The target is a DUF4907 domain-containing protein from Flavobacteriales.

Target sequence: MIKRFGKFLFVSGIIMVGCKKKSGDFEIKITQQDAGYGYQIIKKKKILINQPYIPAINKQQPFKNSTEAHKTADLVVSKIGKLSLPRVSVQELDSMNITY

Starting nanobody (VHH), numbered sequentially rather than by an antibody scheme: EVQLVESGGGLVQPGGSLRLSCAASGFTFDEYAMSWVRQAPGKGLEWVATINQDGSPTDYVDSVQGRFTISRDNAKKSLYLQMNSLRAEDTAVYYCARPDTPYSPPNLGNLKRGQGTLVTVSS

Co-folded model of the target and the binder:
């Protein structure tokens, strides 16, 4: 199990990249894809998750906007914090109003 | 090169059991959450089960909950699926699957997977 507790907040604004938000010792970075958005989840300057495409679906489709990417990343961080599997279901995508 | 090799499929009657195996190589197996996915004839991929790096927690699609058990042996770099009380609807090619990064929730169009093993449940 990867340890998830308590380091610095990392905050930076980038010209083409959305704002970084901090959640415990995890950092969420929104990434630009050709036709949309993805996210990274970072701990101790290491990328734990690089998610270019919406999970659970059968096609390589980025998130429509940064808000939807960030909502999904928040759910994944929450699951890591609860020692749950890093899985996202179609039902969870629907409840978050993710467009796919 | 990442390699995943599934085995243990076959023909079985409804109510029967099978145990699938997956031999992994070319990556640090114990760093990744692993999944089984399946593809029924004429259908897209369906997620079946996921197991965390150290063997728990586990999660299953509702249709197999209580009938299937995912497990892993990190020393042998192997993933398993015990399938009990098999039904005709379980007929599919079963694939061992690894996400892109160790903790990524899978996108079914972007998985590392093997050649699959065919499970046919027929009376």
């Amino acid at each position: 199990m990867i340890k998830r507790f308590g380091k610095f907040l990392f905050v930076s604004g980038i010209i083409m990249v959305g704002c970084k938000k901090k959640s415990g010792d995890f950092e969420i970075k929104i990434t630009q894809q050709d036709a949309g958005y993805g996210y990274q989840i970072i701990k101790k300057k290491k990328i734990l998750i690089n998610q270019p495409y919406i999970p659970a679906i059968n096609k390589q489709q980025p998130f429509k906007n940064s808000t939807e990417a960030h909502k999904t990343a928040d759910l994944v961080v929450s699951k890591i914090g609860k020692l749950s599997l890093p899985r996202v279901s179609v039902q969870e995508l629907d409840s978050m109003n993710i467009t796919y | 090169e990442v390699q995943l090799v599934e085995s243990g499929g076959g023909l079985v009657q409804p109510g029967g059991s099978l145990r699938l195996s997956c031999a992994a190589s070319g990556f640090t197996f114990d760093e990744y959450a692993m999944s089984w996915v399946r593809q029924a004839p004429g259908k897209g991929l369906e997620w079946v089960a996921t197991i965390n790096q150290d063997g728990s927690p586990t999660d299953y699609v509702d249709s197999v909950q209580g009938r299937f058990t995912i497990s892993r042996d990190n020393a042998k770099k192997s993933l398993y699926l015990q399938m009990n009380s098999l039904r005709a609807e379980d007929t599919a090619v079963y694939y061992c699957a690894r996400p892109d990064t160790p903790y990524s929730p899978p996108n079914l169009g972007n998985l590392k997977r093997g050649q699959g093993t065919l499970v046919t449940v027929s009376s």

All structures and binding effects here are computed predictions, not experimental measurements.

## Variant 1: N52S

N52S shortened the binder's Asn52, a CDR2 residue that rested against target Leu85. The edit made for a much worse predicted binder than the starting design, which remained the current lead. The variant could not be placed reliably on the target. Serine may have been too small to cover the leucine.

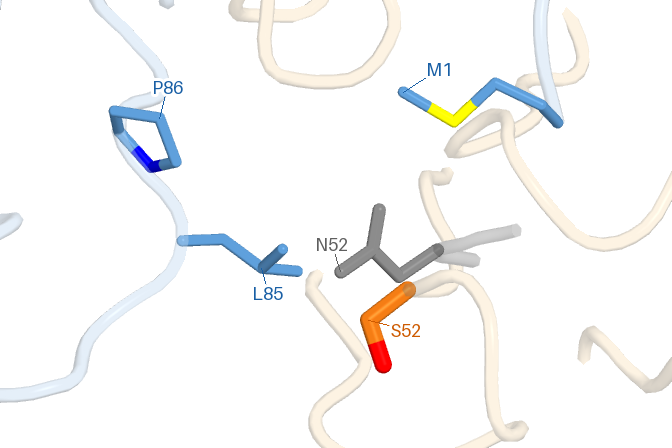
N52S near target Met1, Leu85 and Pro86, with the old side chain in gray, the new one in orange and target residues in blue. Only one of the repeated predictions is pictured each time, with dashes for its possible hydrogen bonds; a bond that most other predictions lack is treated as absent in the text.

## Variant 2: G109L

G109L added a side chain at Gly109 in CDR3, whose backbone hydrogen-bonded to target Gln60. After this edit, the binder was predicted to bind far more loosely. No dependable complex emerged. Glycine allows turns and close approaches that leucine cannot easily make, and the loop may have needed that freedom.

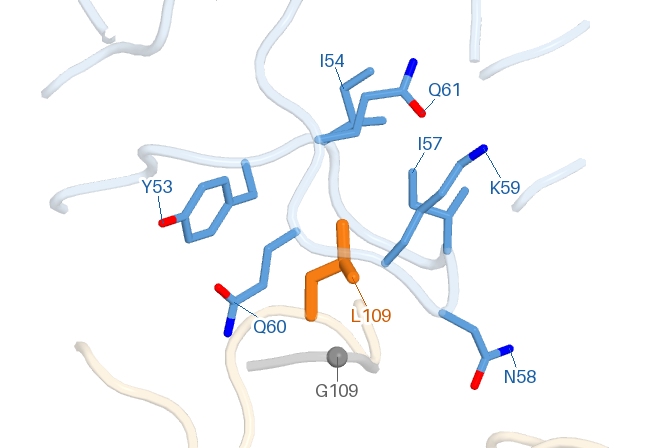
G109L laid onto the current lead's pose, with target Tyr53, Ile57, Asn58 and Gln60.

## Variant 3: S104R

S104R replaced CDR3 Ser104, which only grazed target Ile49, Asn50, Gln51 and Pro86. With the current lead as the baseline, it sharply lowered predicted affinity. The arginine's contacts could not be assigned, but a long side chain may not have fitted between the target's strand and loop.

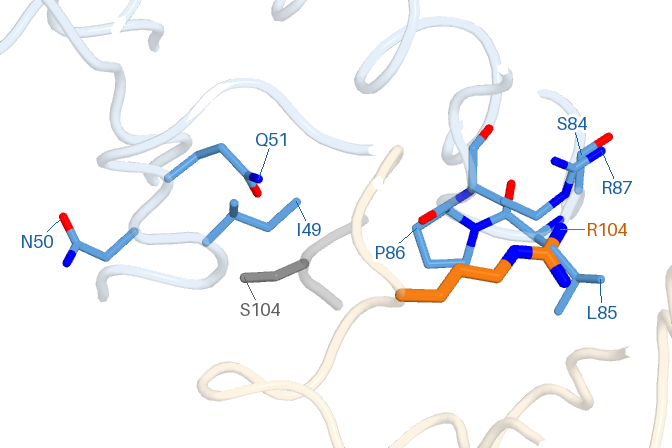
S104R overlaid on the current lead's pose, with target Ile49 to Gln51 and Ser84 to Arg87.

## Variant 4: N52L

N52L put a hydrophobic residue of similar size in place of binder Asn52, next to target Leu85. It was predicted to strongly disfavor complex formation, and the binding mode became uncertain. Pairing leucine with leucine looks reasonable, but with serine also failing, the position probably depended on asparagine's particular shape or polar amide.

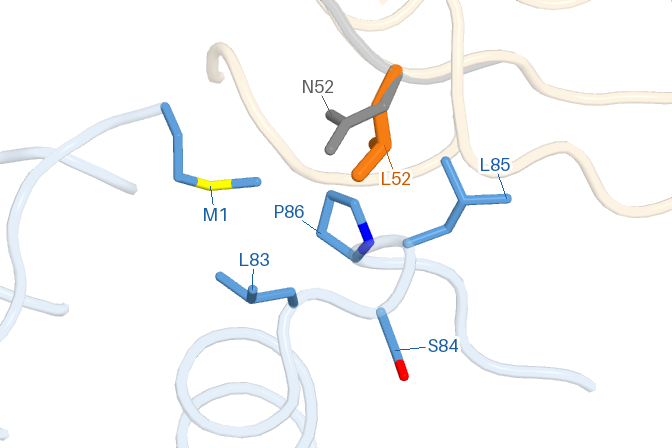
N52L superposed on the current lead's pose, beside target Leu83 to Pro86.

## Variant 5: I51M

I51M changed CDR2 Ile51, which had only marginal contact with target Leu85. Swapping in methionine left a much weaker predicted binder with no well-defined placement. So slight a contact does not explain the loss. This position usually faces the nanobody's core, so the edit may have disturbed the support for CDR2.

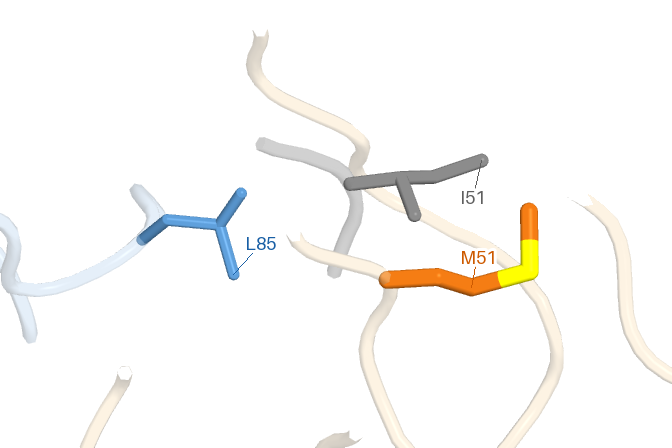
I51M with target Leu85.

## Variant 6: S104D

S104D introduced a negative charge at binder Ser104, which brushed the target's Ile49 to Gln51 strand and Pro86. The call for this edit was that predicted binding went far down. There was no trustworthy pose to inspect. Since both charges had now failed here, size or the cost of burying a charge seemed a likelier cause than its sign.

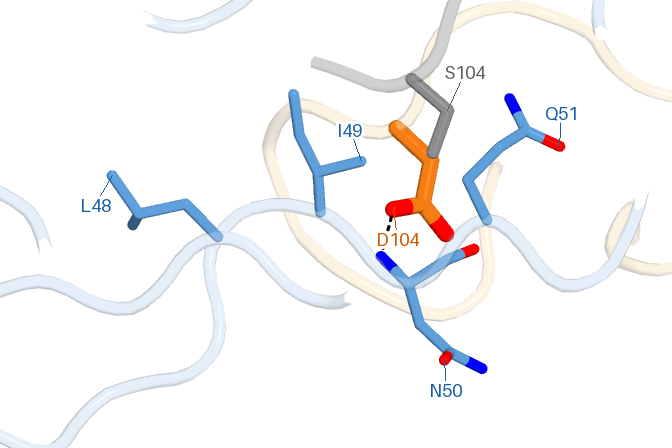
S104D beside target Leu48, Ile49, Asn50 and Gln51.

## Variant 7: S104F

S104F placed an uncharged aromatic ring at the same lightly contacting CDR3 serine. Against the target, it made for a far worse binder in the model, with no settled orientation. Charge alone therefore could not account for this position. All three replacements were larger than serine, which suggested limited room or a role for its hydroxyl in shaping the loop.

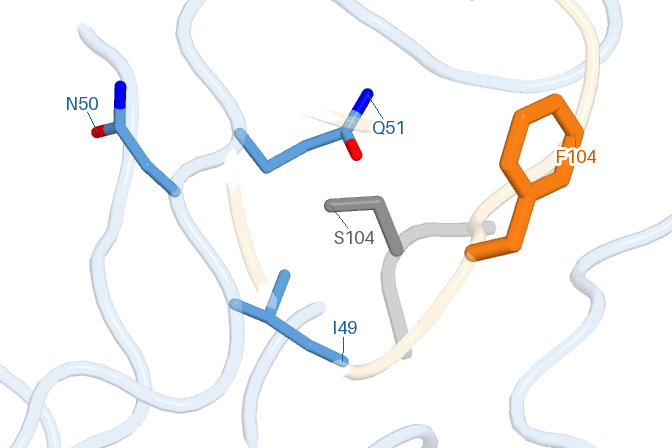
S104F beside target Ile49, Asn50 and Gln51.

## Variant 8: N110Q

N110Q added one methylene to CDR3 Asn110, which lay against target Tyr53 and Gln60. After the edit, the binder was expected to hold on much more loosely. Its new contacts were unresolved. The amide was retained, so the extra reach and flexibility may have moved it out of a useful position.

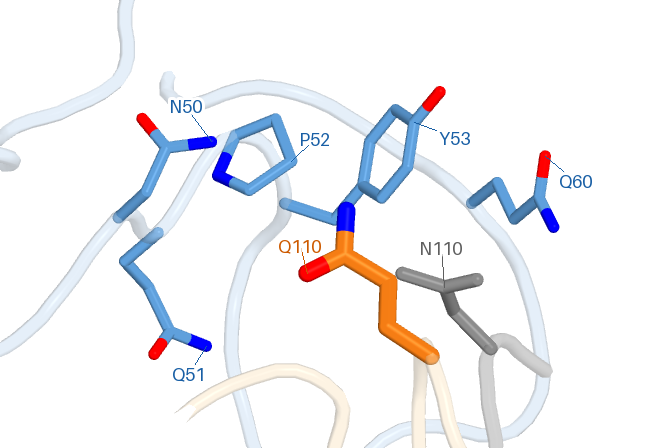
N110Q laid onto the current lead's pose, with target Gln51, Pro52, Tyr53 and Gln60.

## Variant 9: D59S

D59S removed the charge of CDR2 Asp59, which formed a salt bridge with target Arg87. Relative to the current lead, it greatly lowered computed affinity. No reliable arrangement was found, but a short, neutral serine cannot make that salt bridge, and its loss was the simplest explanation.

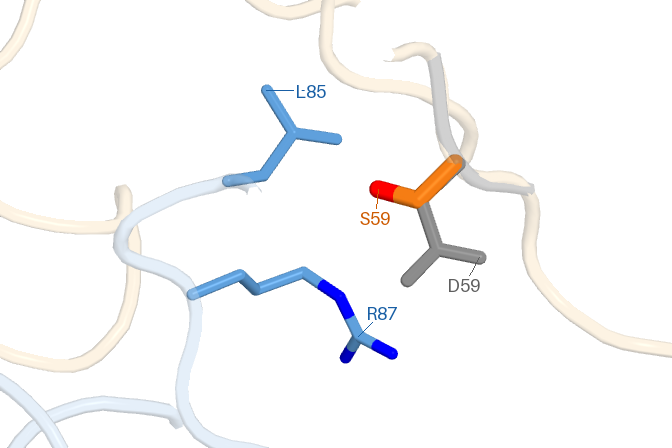
D59S overlaid on the current lead's pose, with target Leu85 and Arg87.

## Variant 10: T101Q

T101Q lengthened CDR3 Thr101, which sat against target Asn50 and hydrogen-bonded to its backbone. In the prediction, the edit heavily disfavored complex formation and left the docking uncertain. Glutamine can also form hydrogen bonds, but its polar group probably extended too far to meet the same backbone site.

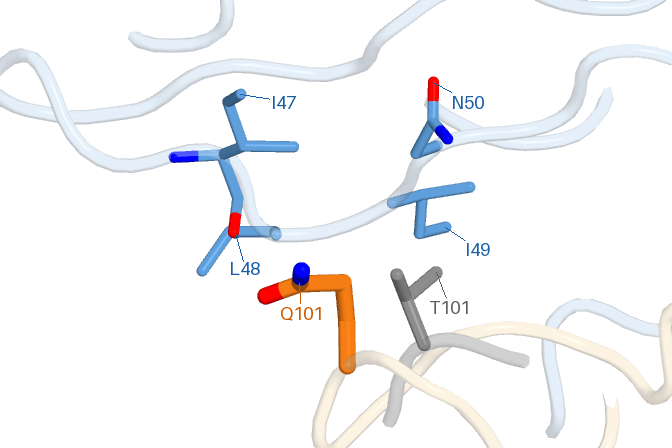
T101Q along target Ile47, Leu48, Ile49 and Asn50.

## Variant 11: T101V

T101V kept the branched shape of binder Thr101, the partner of target Asn50, while exchanging its hydroxyl for a methyl. The swap left the nanobody a far weaker predicted binder, without a credible pose. Because valine nearly matches threonine in size, this pointed to the hydroxyl's hydrogen bond. Together with T101Q, it suggested a need for a polar group at just that reach.

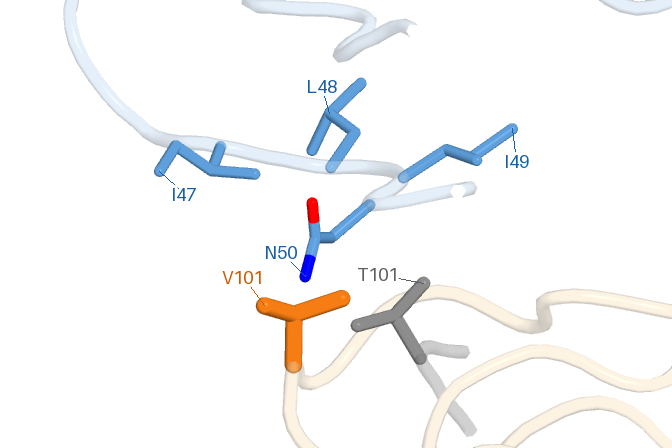
T101V beside target Ile47 to Asn50.

## Variant 12: D100R

D100R reversed the charge of CDR3 Asp100, which only skimmed target Asn50. The computed call was that binding fell steeply. The variant's placement was unclear, and the original contact offered little explanation. The aspartate may have helped organize CDR3, or arginine may have suited this lysine-rich target poorly.

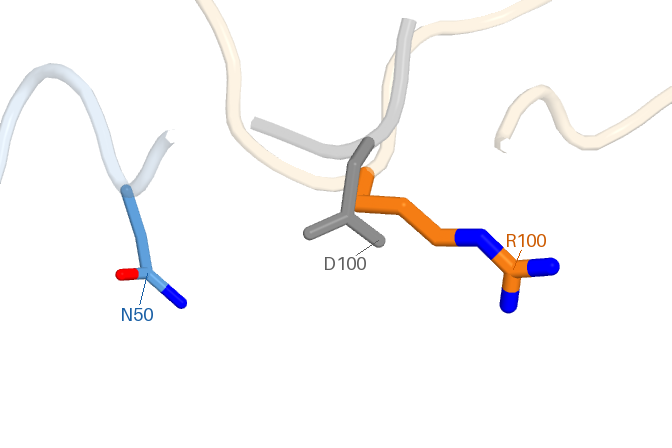
D100R with target Asn50.

## Variant 13: P57K

P57K replaced CDR2 Pro57, whose ring leaned on target Ser84 and Leu85. It made for a much worse modelled binder, so the starting design was still the current lead. No new contacts could be trusted. Lysine probably gave up both compact packing and the backbone restraint of proline.

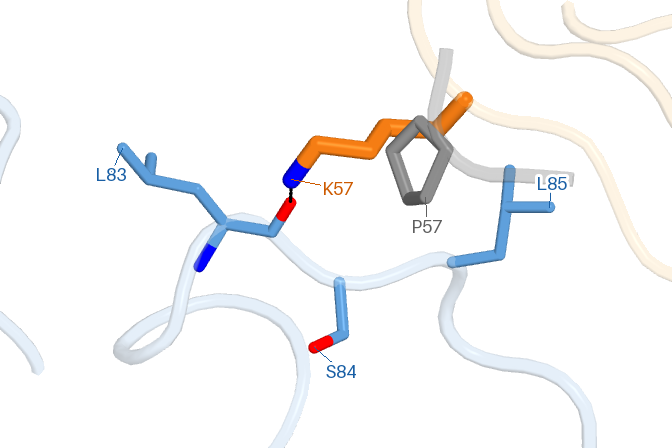
P57K near target Leu83, Ser84 and Leu85.

## Variant 14: P106Y

P106Y put tyrosine at CDR3 Pro106, which shared a main-chain hydrogen bond with target Ala56. After this edit, the binder was predicted to bind tighter, and the variant became the current lead.

Tyr106 lay against target Leu85, Pro86 and Arg87, and the pose shifted. Binder Glu31 in CDR1 gained a salt bridge to target Lys46. Target Leu48 picked up packing from binder Pro102 and a backbone-to-backbone hydrogen bond with binder Tyr103. In exchange, the backbones of binder Leu45 and Pro105 lost their hydrogen bonds to target Asn58 and Gln51, respectively, and binder Pro57 lost contact with target Ser84.

An aromatic ring offers a broad surface for leucine, proline and arginine, which plausibly helped. Removing proline may also have freed CDR3 to settle along the target's strand, so the gain need not have come from the ring alone.

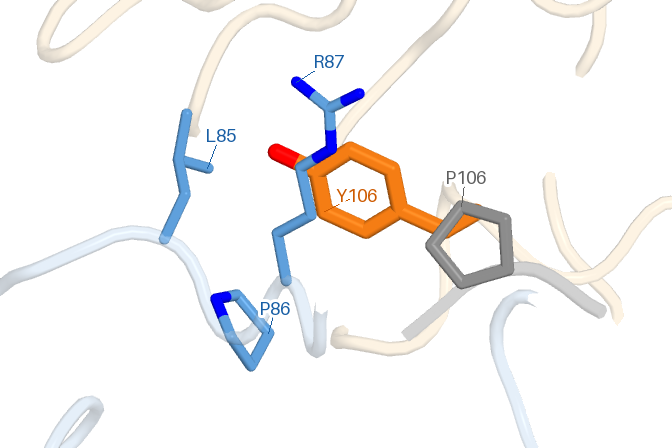
P106Y with target Leu85, Pro86 and Arg87.

## Variant 15: Y106W

Y106W enlarged the binder's new Tyr106, which covered target Leu85 to Arg87. With the P106Y lead as the baseline, it lowered predicted affinity by a wide margin. The complex was no longer well defined. Being aromatic was apparently not enough, as the indole may have been too wide or the tyrosine hydroxyl may have mattered.

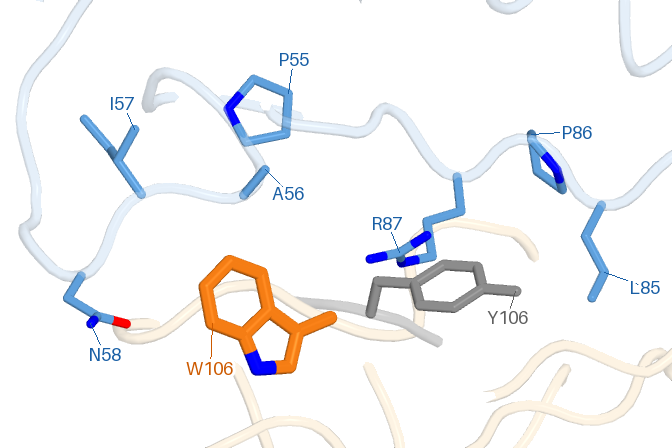
Y106W with target Pro55 to Asn58 and Leu85 to Arg87.

## Variant 16: Y106K

Y106K exchanged the same CDR3 ring, resting on the target's Leu85 to Arg87 loop, for a flexible cation. It was expected to strongly disfavor complex formation, and no convincing pose resulted. Lysine lacks a flat packing face, and its charge may also have been repelled by target Arg87.

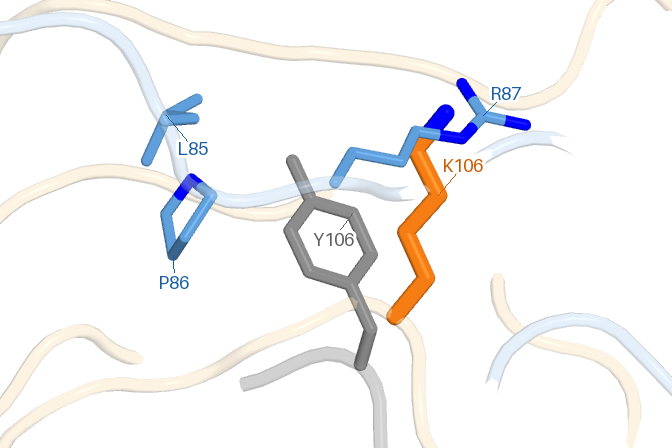
Y106K superposed on the current lead's pose, with target Leu85, Pro86 and Arg87.

## Variant 17: Y106S

Y106S kept a hydroxyl at binder position 106 but removed the ring that met target Leu85, Pro86 and Arg87. Swapping in serine left a much weaker computed binder, whose contacts could not be determined. Serine was probably too short to span that loop. Tyrosine, the best of the five residues seen here, stayed in the current lead.

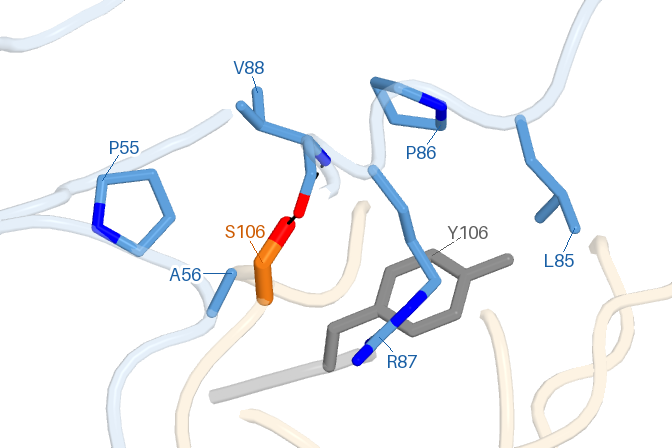
Y106S with target Pro55, Ala56 and Leu85 to Val88.

## Variant 18: Y103L

Y103L changed CDR3 Tyr103, which contacted target Leu48 and Ile49 and paired with the Leu48 backbone. The call here was that predicted binding went up, and the edit joined P106Y in the current lead.

Leu103 kept the backbone hydrogen bond and both packing partners, and it also reached Ile80 on a target helix. Elsewhere, binder Pro57 regained its contact with target Ser84. The target's Leu48, Ile49 and Ile80 are all aliphatic, so a compact, branched leucine probably fitted among them better than a flat ring with a polar tip.

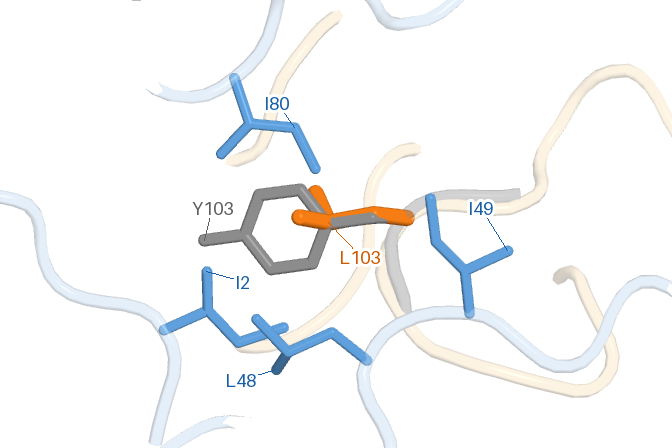
Y103L with target Ile2, Leu48, Ile49 and Ile80.

## The final design

The best design overall carried P106Y and Y103L, and it was predicted to bind far better than the starting nanobody, with a confidently modelled interface.

Final sequence: EVQLVESGGGLVQPGGSLRLSCAASGFTFDEYAMSWVRQAPGKGLEWVATINQDGSPTDYVDSVQGRFTISRDNAKKSLYLQMNSLRAEDTAVYYCARPDTPLSPYNLGNLKRGQGTLVTVSS

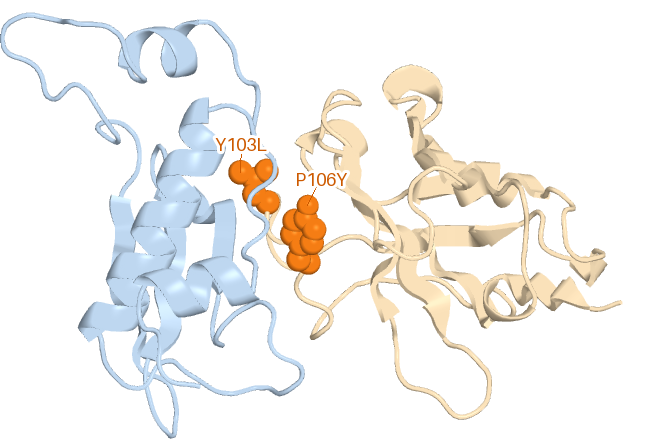
The whole final complex, with the target in pale blue, the binder in pale orange and the edited Leu103 and Tyr106 side chains as orange spheres.

## What this target wants from a binder

The predictions favored a binder that gripped both the target's Lys46 to Gln51 strand and its Ser84 to Arg87 loop. Along the strand, they favored an aliphatic leucine at binder position 103, backbone-paired with target Leu48 and reaching Ile80, and a threonine at 101 to hydrogen-bond with the backbone of target Asn50. Binder Glu31, Pro102 and Asn107 added a salt bridge to target Lys46, packing on Leu48, and hydrogen bonds to Asn50 and Gln51, respectively, although none of the three was edited.

On the loop, the predictions favored tyrosine at binder position 106 over proline, tryptophan, lysine or serine. Binder Thr50, Asn52 and Pro57 surrounded target Leu85, while the acidic Asp59 and framework Trp47 met target Arg87.

The changes to avoid, by these predictions, were neutralizing binder Asp59, removing the Thr101 hydroxyl, enlarging Ser104, and trading away the compact shapes of Asn52 and Pro57. The single edits tried at binder Ile51, Asp100, Gly109 and Asn110 were also costly, though none of those residues was a main contact in the final complex. All of these were tested before the pose shifted, so they apply to the final design with less certainty. Even so, light contact was no sign that a position was free to change, and the predicted gains came from fitting CDR3 side chains to the target's nonpolar surfaces.